Student: How does this antibody Fv sit on the central domain of the African swine fever virus TFIIS homolog?

Target: MRDIIQMMFFRTLQKHMFFKEHTDLCTEYAQKIEASCYHYTYQQQEKTFLEEYSTRCGTINHIINCEKKSHQQQDNDALNKLISGELKPEAIGSMTFAELCPSAALKEKTEITLRSQQKVAEKTS

Starting design: VH: EVQLVQSGAEVKKPGASVKVSCKASGYTSTKDVIHWVRQAPGQGLEWIGYIIPELGTTTYARKFQGRVTMTADTSTSTVYMELSSLRSEDTAVYYCARANDDDLLALEYWGQGTLVTVSS VL: DVQVTQSPSSLSASVGDRVTITCRSSQSLSEDGGFSSVSWYLHKPGKAPQLLIYENSTRASGVPDRFSGSGSGTDFTLTISSLQPEDFATYYCQQTDELIITFGQGTKVEIK

Predicted starting complex, target first:
Amino acid sequence: MRDIIQMMFFRTLQKHMFFKEHTDLCTEYAQKIEASCYHYTYQQQEKTFLEEYSTRCGTINHIINCEKKSHQQQDNDALNKLISGELKPEAIGSMTFAELCPSAALKEKTEITLRSQQKVAEKTS
Amino acid sequence: EVQLVQSGAEVKKPGASVKVSCKASGYTSTKDVIHWVRQAPGQGLEWIGYIIPELGTTTYARKFQGRVTMTADTSTSTVYMELSSLRSEDTAVYYCARANDDDLLALEYWGQGTLVTVSS
Amino acid sequence: DVQVTQSPSSLSASVGDRVTITCRSSQSLSEDGGFSSVSWYLHKPGKAPQLLIYENSTRASGVPDRFSGSGSGTDFTLTISSLQPEDFATYYCQQTDELIITFGQGTKVEIK
């Protein structure tokens, strides 16, 4: 199981030209990203380890895919930070959605605030 | 072109084992995932498991745990699926399939199939 | 445990018809693809299955654009926009959950 997830991370990263040109680094990052997901999920001691581990890996795999976007927001901030070295592959497995996709999280919060402000404005006008 | 060529048809008695081979050719990647799928007469498709030939690591469907063994010989680009303790309900066409490059759990290139008949 | 149900079990159609086949899971699947996704296959007697769609909606190489996949959550569909003579076959959906593959029971598309 872990090996096929590492292969999936590798192939997803290689969609970006940076990782195509740096195959050894792509292998290293794929392995470290998977390990960070595995160790984080294990430390949480969830009764549904396999489900939580698989879901976390699938979410991160989607977020780092330069050719595909999540339904919430098109956001490659995490992938760009991995490439620049600002985000270490050992750290990504424990990150929250807001940390992984800060633009998407901020946009959702802003929309909720705007709807709430519109309701208040309508009541006072 | 990617080709998967399987070994020929087999007739077995209940309680025996069968070992089906699948030889791959015609592609440039060595990082494969090879799946095995069967179809019994008049039935749908049934997933058995996969092997990662370069690593020799496997995952089997729960139904086949303890009866199936998959192995690989990377020097000949060949994988094997062995099913033991055969029963009449194991009569089926057995397929090997190479995973799609974008989705390692989607089965893109298929072998021609191997008929295994289990009869007393 | 994820259960996979296709509907209908069979259908009759004419060349040129629009055909829709549904694949339903007992649990919601992610739309993001990767480790929880739907694939579709075409299978004719005496031939190996053929991959049509993977990751819910991506057409496999060489698959005509009359085939399309869509859906989210528990409901996924394969649509054939204009049925051709070569499209009379049995169609299977495949769901992946926790890296385990489960096939639907199949949908036979017959000529009317």

Tutor: Every structure and outcome here is computed, with nothing measured in a lab. Numbering is sequential along each chain; antibody residues are marked heavy or light, and unmarked ones are the target's.

Heavy I52 and L104, with light F35, cover a hydrophobic helical patch formed by the target's I4, I5, M7 and M8. Around it, heavy T57 hydrogen-bonds to D3, while salt bridges join heavy D101 to R11 and heavy D102 to K15.

Student: What does light E31G/L99T do in the first round?

Tutor: It ranks about the same, so the start remains the current lead. The pose shifts, light G31 gains a backbone hydrogen bond to T55, and light T99 keeps M1 but exchanges I5 for I4.

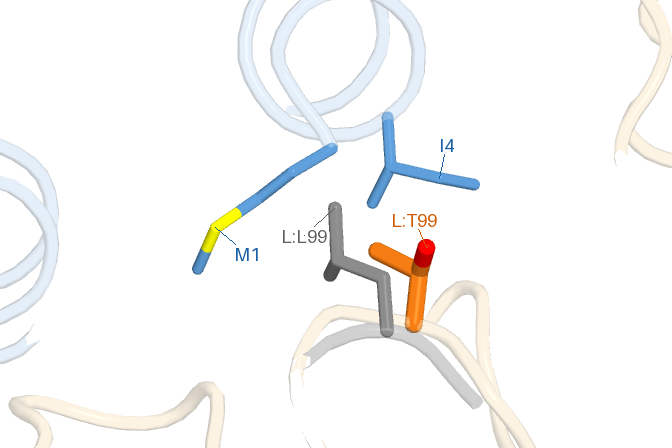
Light L99T is shown by M1 and I4, with the old binder overlaid on the new pose, the old side chain gray, the new orange and target residues blue. Throughout, dashed lines are the polar contacts of just the one model drawn; the description keeps to bonds found in a majority of the models.

Student: And heavy K31N/L104F with light D32G?

Tutor: That ranks far worse. Heavy L104 normally nestles among I4, M7, M8 and R11. Phenylalanine may crowd them, but the variant cannot be placed reliably, so the cause is uncertain.

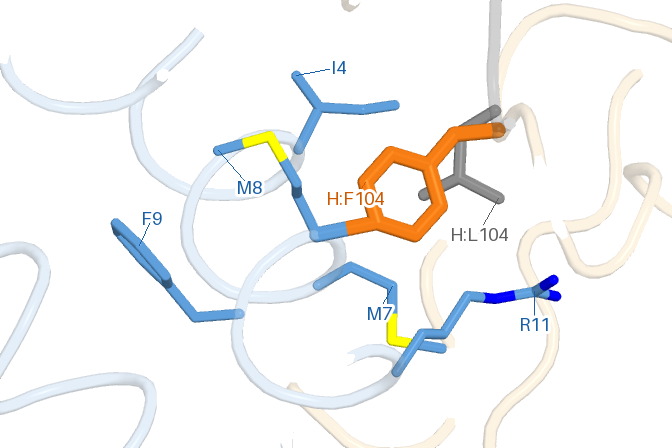
Heavy L104F is shown with I4, M7, M8 and R11.

Student: What about heavy L104F with light E31G/L99T?

Tutor: It comes out behind in the prediction. The light pair alone makes little difference, which implicates heavy L104F. The ring reaches the same residues as leucine, but the pose shifts and heavy L105 and light F35 lose M8, suggesting a poorer fit.

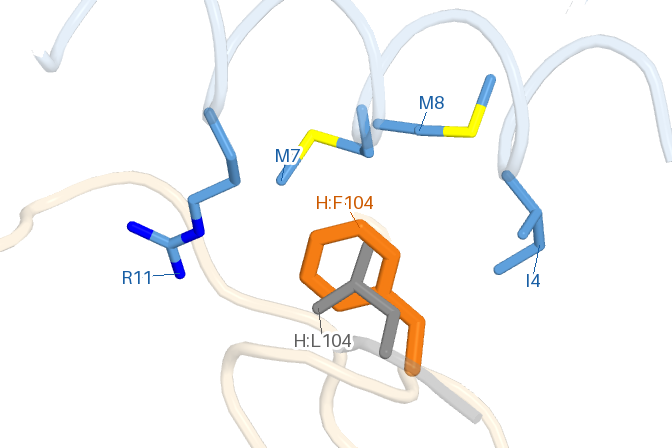
Heavy L104F appears among I4, M7, M8 and R11.

Student: How does heavy K31N with light E31S fare?

Tutor: It is a predicted loss. Heavy N31 adds contacts with F10 and Q14, and light S31 bonds to E51 through the backbone. However, the shifted pose gives up the K15 salt bridge and some contact with M8 and C57, which may cost more.

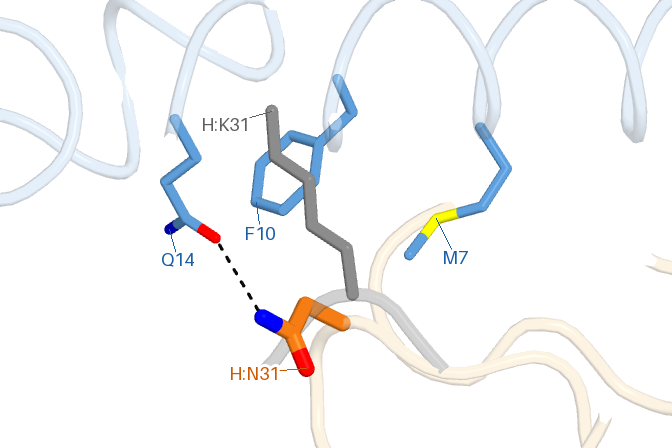
Heavy K31N is overlaid on the new pose beside M7, F10 and Q14.

Student: And heavy D101Y/L104F with light G34T?

Tutor: The modelled interface deteriorates sharply, leaving no trustworthy pose. Heavy D101Y removes a charge that pairs with R11, possibly compounding the bulk of heavy F104, though the three effects cannot be separated.

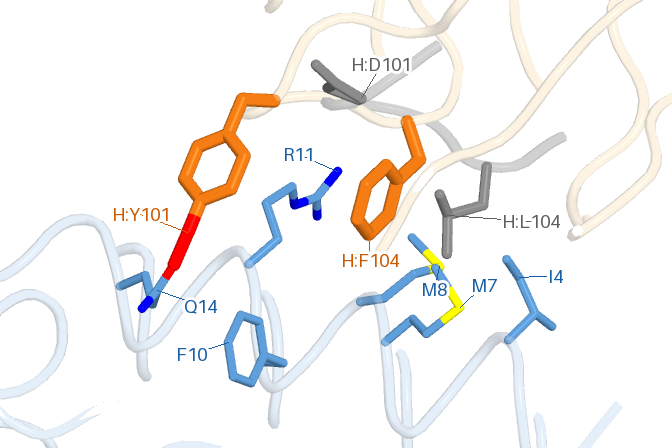
Heavy D101Y/L104F is shown with I4, M7, M8, F10, R11 and Q14.

Student: What happens with light D32K/G33I/G34L?

Tutor: The modelled interface improves, and this becomes the current lead. These CDR-L1 positions previously have little contact with the target. In the shifted pose, light K32 rests against E51, light I33 against L50 and E51, and light L34 against I5, M8, S54, C57 and G58, with a backbone hydrogen bond to S54. Replacing glycines with hydrophobic side chains probably buries more nonpolar surface, though the credit belongs to the trio.

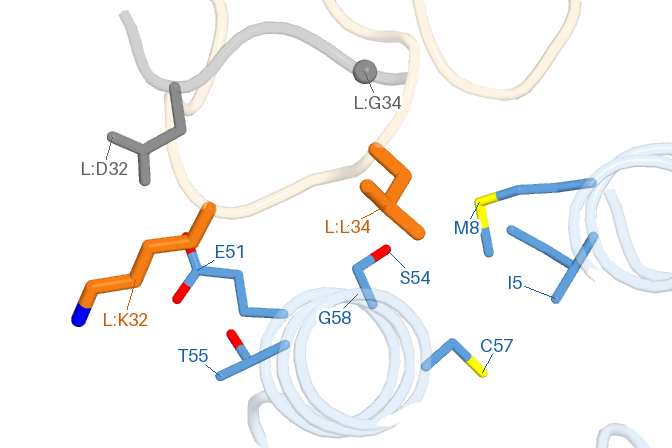
Light D32K/G34L is overlaid on the new pose near I5, M8, E51, S54 and C57.

Student: From there, what does heavy Y50K/E54F do?

Tutor: It ranks worse. Heavy K50 forms a salt bridge with D3, replacing tyrosine's hydrogen bond and packing there. Heavy F54 gains M7 but drops glutamate's hydrogen bond to T27. Either exchange could be responsible.

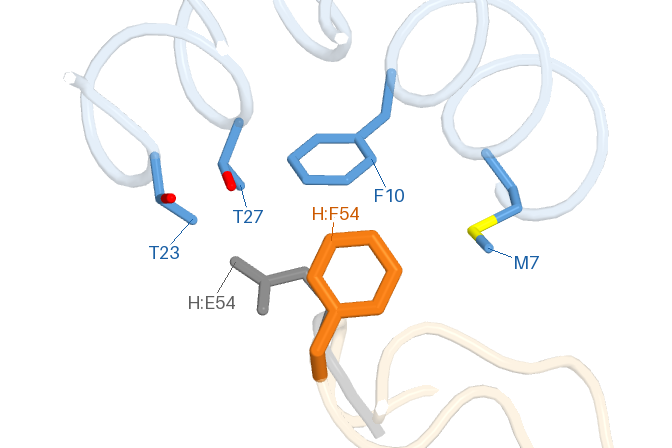
Heavy E54F is shown with M7, F10, T23 and T27.

Student: And heavy I52K/D101Q?

Tutor: The pair is predicted to be harmful. Heavy K52 keeps isoleucine's neighbors and adds a salt bridge to D3, but heavy Y50 loses its hold on D3. Heavy Q101 trades the R11 salt bridge for a backbone hydrogen bond. Both that trade and a charge beside nonpolar I4 and M7 are plausible costs.

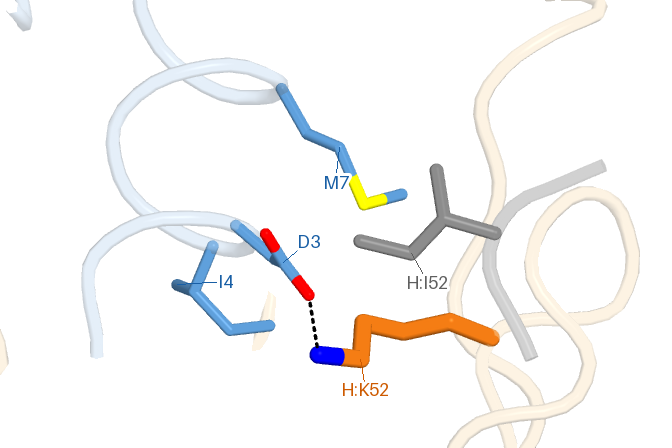
Heavy I52K appears beside D3, I4 and M7.

Student: What about heavy K31N/E54V?

Tutor: It is a predicted gain and becomes the current lead. Heavy N31 makes a backbone hydrogen bond to R11, where lysine lies against F10 and T23. Heavy V54 gives up the T27 bond and touches M7 as well as F10. A compact hydrophobic residue may suit that surface, but neither substitution is tested alone.

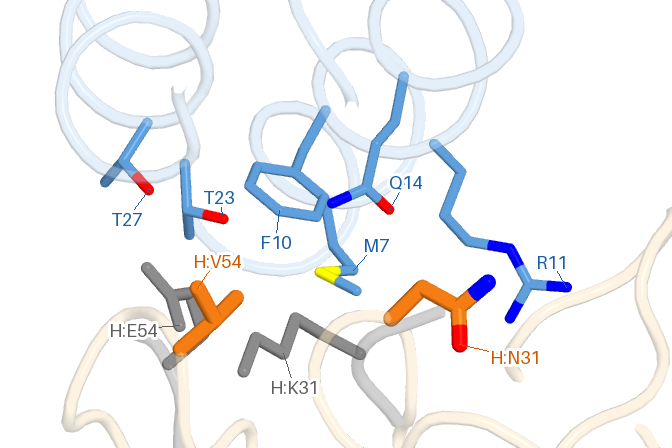
Heavy K31N/E54V is shown with M7, F10, R11, T23 and T27.

Student: How does heavy T57S with light K32G compare?

Tutor: It is predicted to be harmless but no better, so it is not kept. Heavy S57 retains a hydroxyl bonded to D3. Light G32 loses E51 but gains a backbone hydrogen bond to S54, perhaps an even exchange.

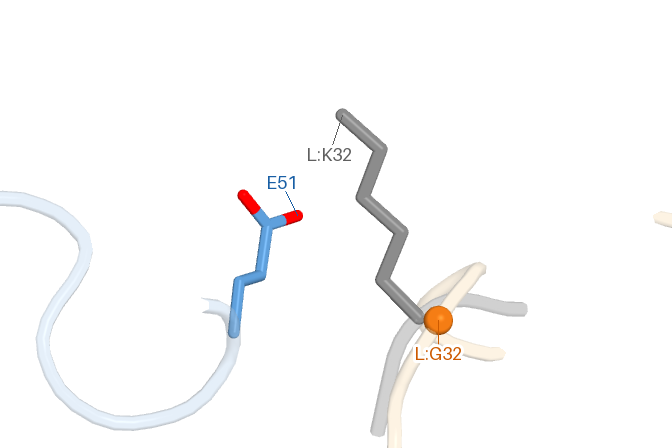
Light K32G appears next to E51.

Student: And heavy V33M with light L34T?

Tutor: The modelled interface deteriorates. Heavy M33 touches I4 as valine does, but heavy Y50 and heavy I52 lose I4. Light T34 adds a hydrogen bond to S54 while surrendering M8. Thinner coverage of the hydrophobic patch is a likely explanation.

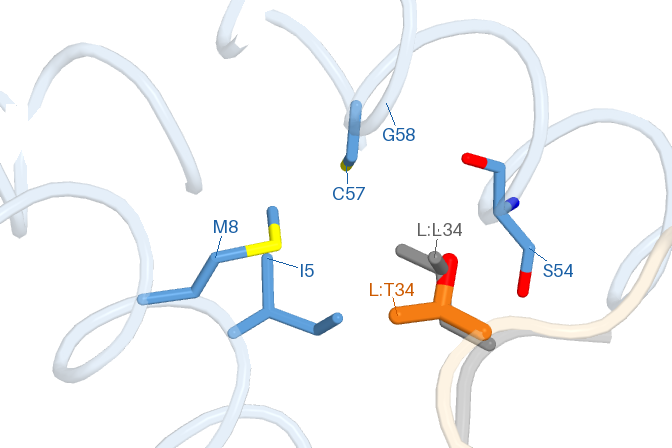
Light L34T is shown with I5, M8, S54, C57 and G58.

Student: What comes of heavy Y50R/N100Q with light S30K?

Tutor: This round ranks slightly worse. Salt bridges replace hydrogen bonds, linking heavy R50 to D3 and light K30 to E51, while heavy Q100 only grazes R11. Heavy V33 and heavy I52 both lose I4, which may offset the new charge pairs.

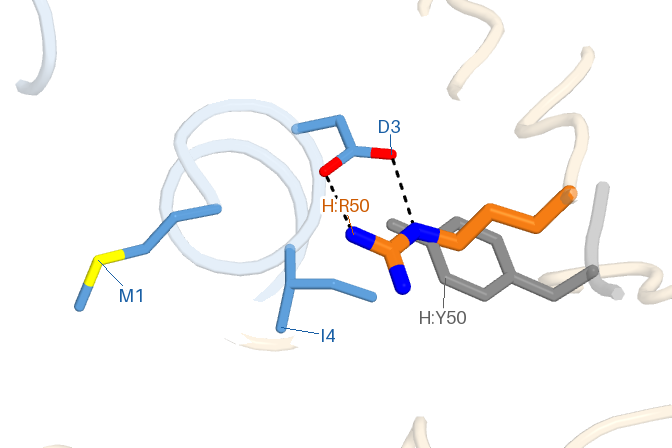
Heavy Y50R appears with M1, D3 and I4.

Student: And heavy T57S with light I33G?

Tutor: That comes out behind in the prediction. Heavy S57 still bonds to D3, but light G33 has no side chain to cover L50 and E51, and light S30 and light K32 also lose E51. Since heavy T57S is tolerated in an earlier combination, the glycine is the likelier cause.

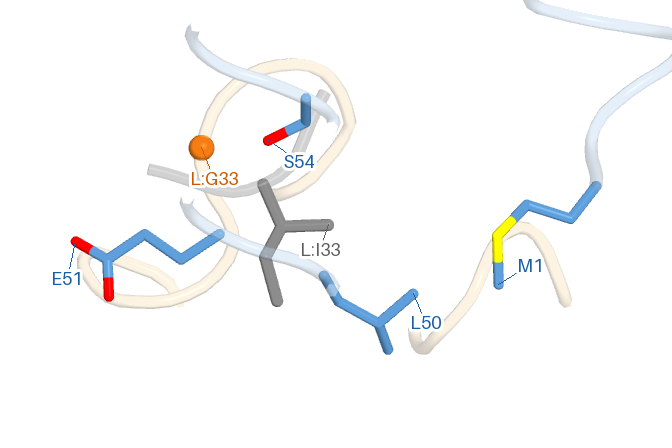
Light I33G is shown with M1, L50, E51 and S54.

Student: What does light L99A do alone?

Tutor: It ranks slightly better and becomes the current lead. Alanine keeps M1 and releases I4, while light E98 gains M1 and light L34 gains C57. A smaller side chain may let nearby residues settle, though the contacts offer no clear explanation.

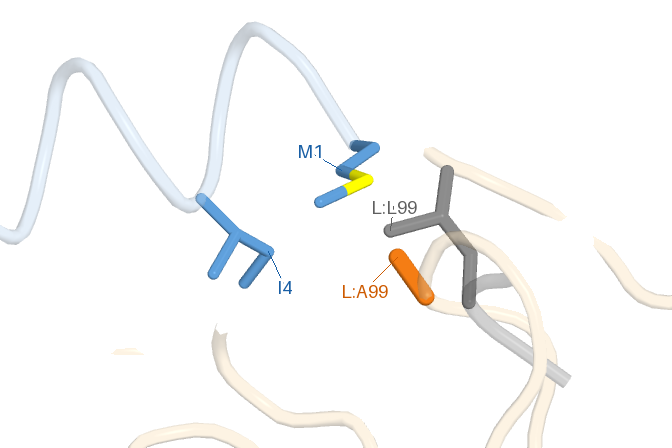
Light L99A appears beside M1 and I4.

Student: Which design ranks best overall?

Tutor: The one carrying heavy K31N/E54V and light D32K/G33I/G34L/L99A. It ranks far better than the start, and its interface is predicted with confidence.

Its sequence is: VH: EVQLVQSGAEVKKPGASVKVSCKASGYTSTNDVIHWVRQAPGQGLEWIGYIIPVLGTTTYARKFQGRVTMTADTSTSTVYMELSSLRSEDTAVYYCARANDDDLLALEYWGQGTLVTVSS VL: DVQVTQSPSSLSASVGDRVTITCRSSQSLSEKILFSSVSWYLHKPGKAPQLLIYENSTRASGVPDRFSGSGSGTDFTLTISSLQPEDFATYYCQQTDEAIITFGQGTKVEIK

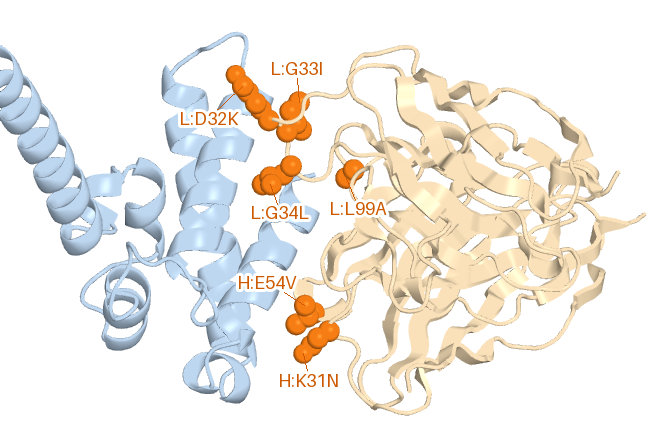
The whole complex shows the target in pale blue and the binder in pale orange, with side chains that differ from the start as orange spheres.

Student: So what does this target want from a binder?

Tutor: The predictions favor aliphatic side chains over its hydrophobic helix face: heavy I52 and heavy L104 on I4 and M7, heavy V54 on M7 and F10, and light L34 on I5 and M8, alongside aromatic light F35. Light I33 extends the coverage to L50 and E51, and alanine suffices at light 99. At the edges, they favor hydroxyls at heavy 50 and 57 for D3, and aspartates at heavy 32 and 101 for R11.

They disfavor phenylalanine at heavy 104. Judging from combined substitutions, they also argue against shrinking light I33 or light L34, neutralizing heavy D101, or placing positive charges at heavy 50 or 52, even when a salt bridge results.